Mutations in a minibinder against EP364R

The target was the ERCC4 domain-containing protein EP364R.

Target sequence: MIILIDDRERKPWKFPGVETEEARLETGDYSVKGFEDRFAVERKSLNDLATSVGSERNRFEAEIQRAQDFDEFAVVVEASREDAAAGRYYSQIHPNAVTGTVEKWPFKYGILEFVWAGENEDGEKVRDLPAARDHAPQEALRLLDRWYLKAASDLF

Starting binder: EETEEEREEREEEEKELADELGDEFLEEHEEELEEIFDDPELSRRERIDQIAQIIADAFVDIRFEYPEYGALGLSFEINLRQHALGIFREFTR

In silico complex, binder last:
Amino acid sequence: MIILIDDRERKPWKFPGVETEEARLETGDYSVKGFEDRFAVERKSLNDLATSVGSERNRFEAEIQRAQDFDEFAVVVEASREDAAAGRYYSQIHPNAVTGTVEKWPFKYGILEFVWAGENEDGEKVRDLPAARDHAPQEALRLLDRWYLKAASDLF
Amino acid sequence: EETEEEREEREEEEKELADELGDEFLEEHEEELEEIFDDPELSRRERIDQIAQIIADAFVDIRFEYPEYGALGLSFEINLRQHALGIFREFTR
């Protein structure tokens, strides 16, 4: 498995022991070579998420609509839902608008999943914002490995 | 710089470690995987999703729980991934 990193990613995640390549990705920030039209991961800090559901809402929805032809698409957020509800971001958007969008959009867009790098398996906050940022590559790798495992097994 | 003989020895050691970790995973998880495989109430898609999640989570955790494994070469990654695929196919047949 070779992880593709969008060539516009300024400070990309690191994936220990996994080969990576830069590529121009039409959708998402990370994918796997040979599967770039089947699944992708979108990276978002909490600040980026707040901007994306607020002032850049149409751009973010357009990206999600492009991903509807994929098998899998997830947004890995470098925070917890508790952080979002507490408004731990710079944007002026009300926390209820952020949390409400995150809750509703996976049902509106069936392909879309939000993954919270600040949380444990039970959805409890266990990491602050810096720790969630440091952990996020591990959650992204879990997604990419799982999707690759399923997709590659269909070929063999 | 590493000689060809040193590279071959390292790659063999990396393969042996990947084989050990694959066996340890099975020892720890085989019962859980069998329960999912044999569950008549799960759809095929649900079985595949649950089994893929267990395997991917465990093999990702190996790399992040033990940072020294993340420093291992491409041979370790290839063999570890071959084990993951083999186990996945066994429990999704």

All structures were computed rather than measured, so every effect on binding is a prediction.

Round 1 applied F64Q/E77K to the starting binder, the first template. Phe64 had rested against target Pro16, Gln138 and Leu141, while Glu77 only grazed target Gly17 and Val18. The pair was expected to hurt badly and was dropped. No reliable complex emerged. Stripping an aromatic ring from a largely nonpolar patch was a plausible cause, although the charge reversal may have contributed.

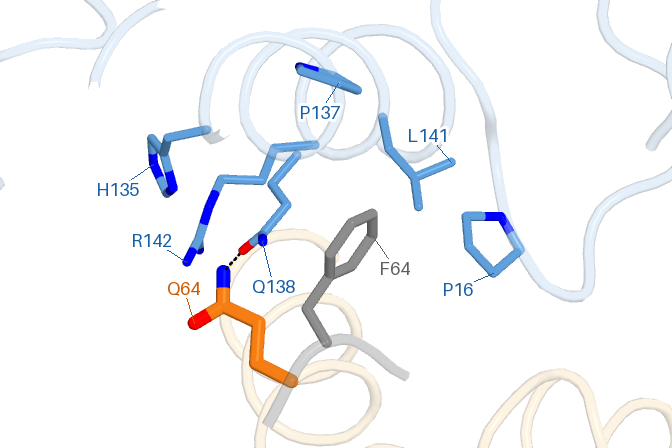
F64Q near target Pro16, Gln138 and Leu141, with the old side chain gray, the new one orange and target residues blue. Each close-up shows one of several predicted models, with close polar atoms joined by dashes; only those that persist from model to model count as bonds in the text.

Round 2 introduced A84N/F88L in binder helix 4, where Ala84 skimmed target Leu149 and Phe88 lay against Leu149, Lys150 and Ser153. The calculation favored this variant, which became the template. Asn84 remained marginal, Leu88 kept Leu149 and Ser153, and binder Leu85 reached Ser153, while binder Arg63 lost its salt bridge to Asp145. The smaller leucine may have let the helix settle differently, but neither mutation was tested alone.

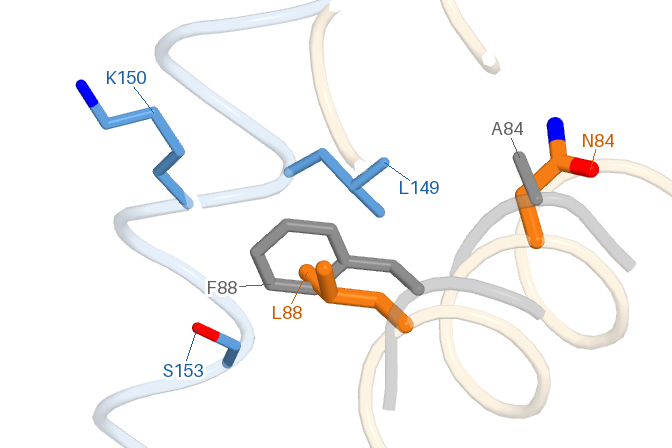
A84N/F88L with target Leu149, Lys150 and Ser153.

In round 3, F64K/R81D replaced the ring on target Pro16, Pro137, Gln138 and Leu141, along with an arginine that touched target Met1 and paired with Asp145. By the model, this variant was far less likely to bind. It could not be placed with confidence, perhaps because lysine suited the nonpolar patch poorly or because Asp81 repelled Asp145.

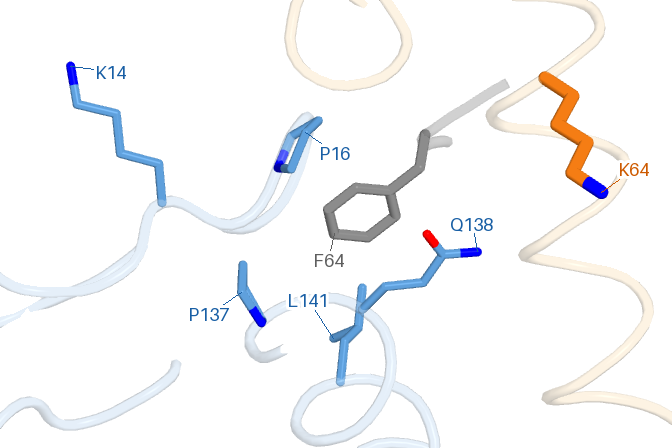
F64K, overlaid on the template's pose, with target Pro16, Pro137, Gln138 and Leu141.

Round 4 tested R81A/R89D. Besides the Arg81 contacts with target Met1 and Asp145, this involved Arg89, which lay against target Phe156 and hydrogen-bonded to its backbone. The calculation strongly disfavored the pair, and no dependable pose resulted. Alanine could not form the salt bridge, nor aspartate donate the hydrogen bond, so either loss could have mattered.

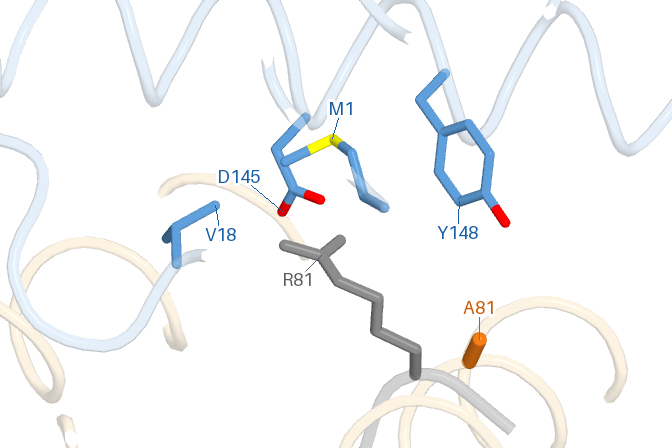
R81A with target Met1, Asp145 and Tyr148.

Round 5 combined D49N/F64L, altering a salt bridge to target Lys150 and the ring beside target Pro16 and Leu141. Much weaker binding was predicted, with no credible placement. Leucine may have been an inadequate substitute for the broad ring despite being hydrophobic, though the neutralized aspartate could equally have been responsible.

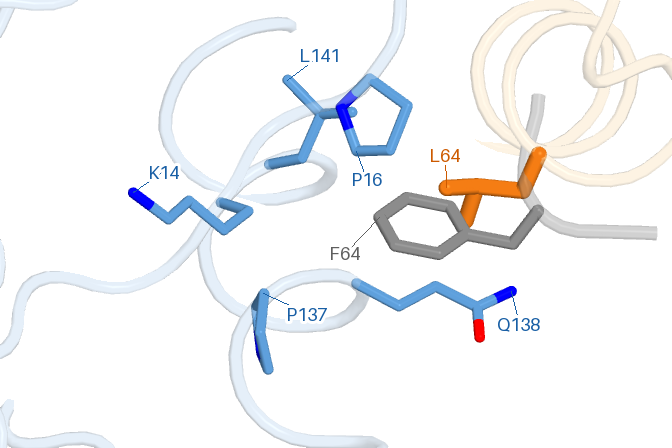
F64L with target Pro16, Pro137, Gln138 and Leu141.

A52G, in round 6, removed a methyl group that sat against target Lys150 from binder helix 2. This was expected to reduce affinity sharply. The model found no convincing complex, probably because glycine both gave up close packing and destabilized a helix carrying much of the interface.

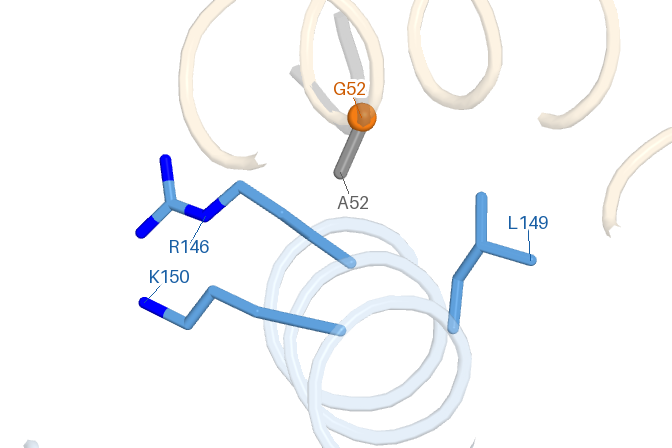
A52G with target Arg146, Leu149 and Lys150.

Round 7 made I78R at a helix 4 position with no consistent target contact. The variant was predicted to bind much more tightly and became the template. Arg78 made no lasting contact either. Elsewhere, binder Ile48 gained target Ser153 as Leu85 and Leu88 lost it, Asp49 packed against Lys150, and Ala52 shifted from Lys150 to Leu149. Direct contacts did not explain the gain, which may have reflected altered helix packing or charge balance.

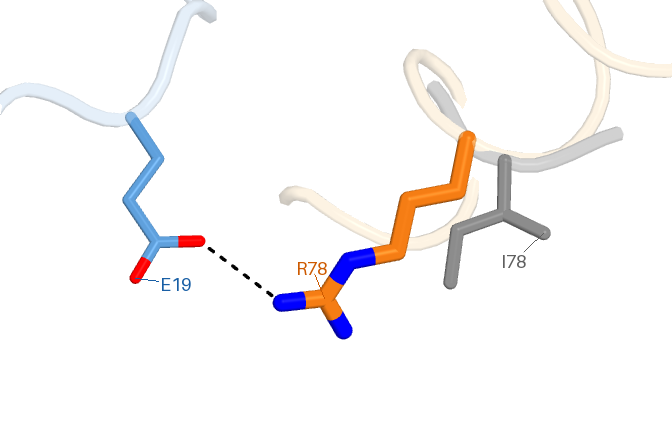
I78R with target Glu19.

Round 8 examined E77Q/R89I. Glu77 had brushed target Met1 and Gly17, and Arg89 had leaned on target Phe156. The pair was expected to hurt considerably. No trustworthy pose remained to show why, but, as in rounds 1 and 4, an acid at binder position 77 or an arginine at 89 had been removed.

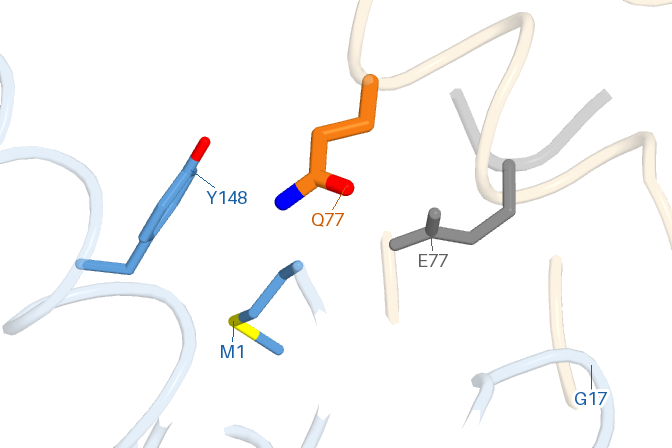
E77Q, overlaid on the template's pose, with target Met1, Gly17 and Tyr148.

In round 9, L74F/E77D changed a leucine lying against target Glu19 and the glutamate at the fringe of target Met1 and Gly17. Together they were expected to enhance affinity, and both were carried forward. Phe74 spread across target Gly17, Val18 and Glu19, while Asp77 stayed peripheral and kept the negative charge. Wider coverage by the ring was a likely reason, though its effect was not isolated.

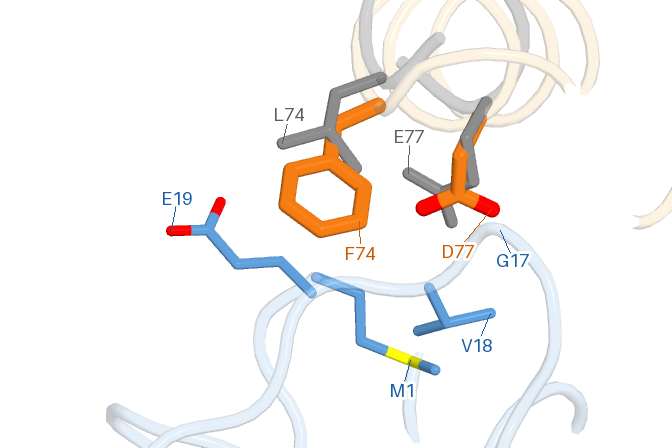
L74F/E77D with target Met1, Gly17, Val18 and Glu19.

Round 10 applied F64N/F74E to the rings covering the target's Pro16–Leu141 patch and its Gly17–Glu19 stretch. The model rated the variant far less likely to bind. Asn64 retained only a glancing contact with Gln138, and Glu74 lost Gly17 and brought its negative charge close to Glu19. Lost packing and repulsion probably outweighed a restored salt bridge between binder Arg63 and target Asp145.

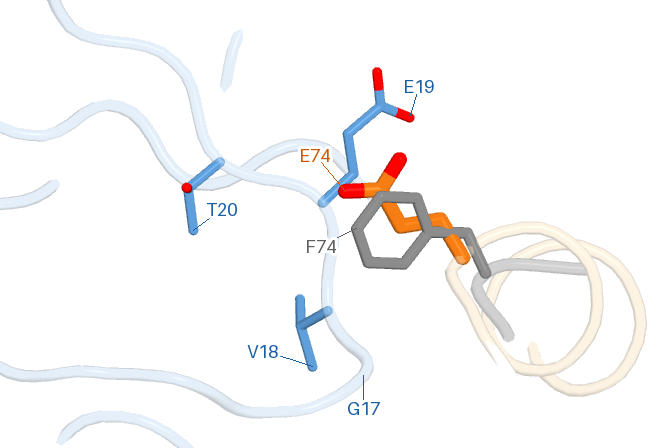
F74E with target Gly17, Val18 and Glu19.

Round 11 tried I48L in helix 2, where Ile48 nestled against target Lys150 and Ser153. Weaker binding was predicted. Leu48 scarcely reached either residue, and binder Ala52 lost Leu149, although binder Arg44 gained a salt bridge to Asp154. Since the two side chains are isomers, shape appeared to matter more than size alone.

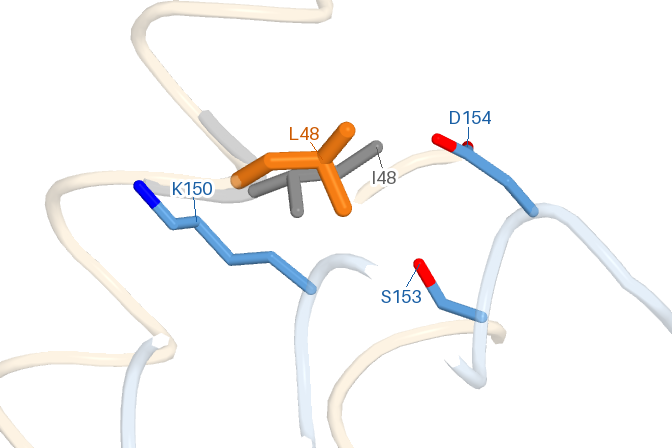
I48L with target Lys150, Ser153 and Asp154.

Round 12 put I48Y at the same site against target Lys150 and Ser153. It was heavily disfavored by the calculation. Tyr48 left both residues for target Leu155, while binder Ala52 lost Leu149 and binder Leu85 and Leu88 lost Phe156. The bulky ring apparently did not fit and disturbed the neighboring packing.

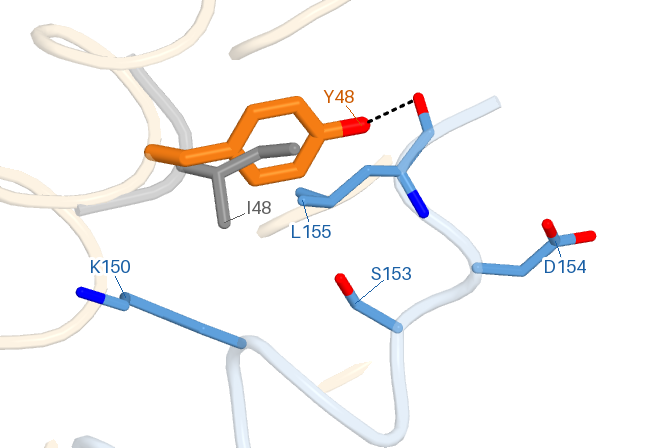
I48Y with target Lys150, Ser153 and Leu155.

Round 13 paired D61E/R81Y. Asp61 had hydrogen-bonded to target Gln138 and formed a salt bridge with Arg142, while Arg81 had engaged target Met1 and Asp145. A large drop in affinity was expected. Glu61 merely grazed Gln138 and lost Arg142. Tyr81 packed against Met1, Asp145 and Tyr148 and hydrogen-bonded to Asp145, and binder Arg63 again paired with Asp145. These gains seemingly could not replace the original salt bridges, one of which may have depended on aspartate's shorter reach.

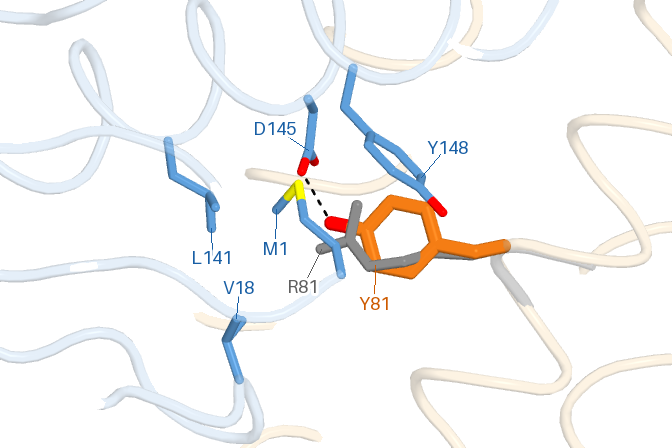
R81Y with target Met1, Asp145 and Tyr148.

In round 14, I48V shortened the side chain touching target Lys150 and Ser153. Predicted binding was essentially unchanged, and the template kept isoleucine. Val48 preserved both contacts, suggesting that branching next to the backbone, which valine and isoleucine share, was the useful feature.

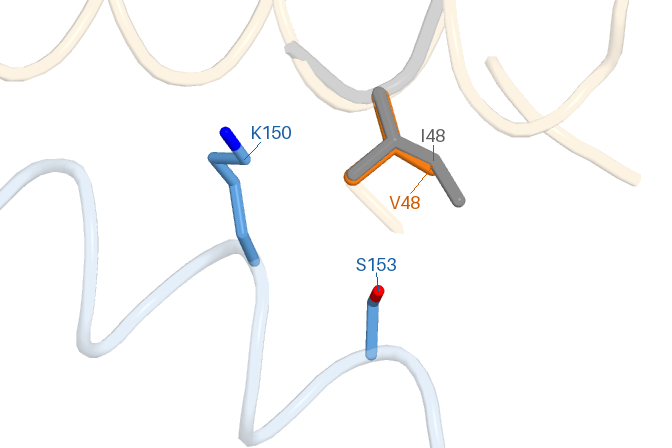
I48V with target Lys150 and Ser153.

Round 15 used I48R to place a long, charged side chain where isoleucine met target Lys150 and Ser153. The mutation was expected to hurt and was not kept. Arg48 held Lys150 and formed a salt bridge with Asp154 but lost Ser153, while binder Ala52 lost Leu149 and Leu88 lost Phe156. The new charge pair apparently did not compensate for the poorer fit.

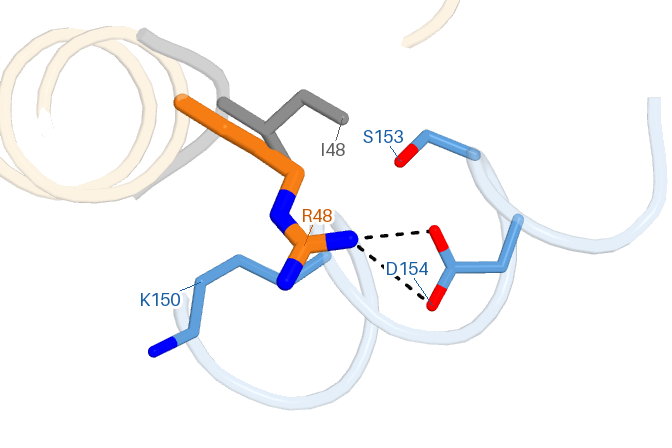
I48R with target Lys150, Ser153 and Asp154.

The best design was the round 9 template, carrying L74F/E77D/I78R/A84N/F88L. It had a confidently modeled interface and was predicted to bind much more tightly than the starting binder.

Final binder: EETEEEREEREEEEKELADELGDEFLEEHEEELEEIFDDPELSRRERIDQIAQIIADAFVDIRFEYPEYGALGFSFDRNLRQHNLGILREFTR

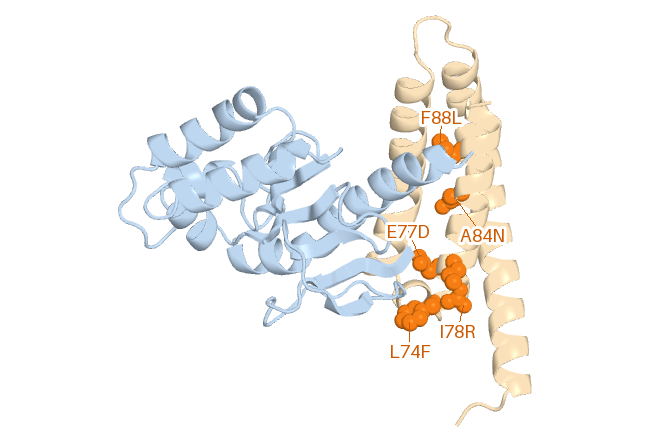
The final complex, with the target pale blue, the binder pale orange and side chains that differ from the start as orange spheres.

Overall, the predictions favored close packing by binder helices 2 and 4, supported by salt bridges. The target's Pro16, Pro137, Gln138 and Leu141 suited phenylalanine at binder position 64, and its Gly17–Glu19 stretch suited another at 74. Target Lys150 and Ser153 preferred isoleucine or valine at 48, while Leu149 and Phe156 were covered by leucines at 85 and 88. Binder Asp49, Asp57 and Asp61 complemented target Arg142, Arg146 and Lys150, and binder Arg81 and Arg89 met target Asp145 and Phe156. Arginine was also favored at 78, despite making no steady contact.

The clearest things to avoid, by the model, were glycine at binder position 52 and leucine, tyrosine or arginine at 48. Replacing Phe64, Arg81 or Arg89, changing Asp49 or Asp61, losing the acid at 77, or placing an acid at 74 beside target Glu19 also accompanied weaker predicted binding, although that evidence came only from paired mutations.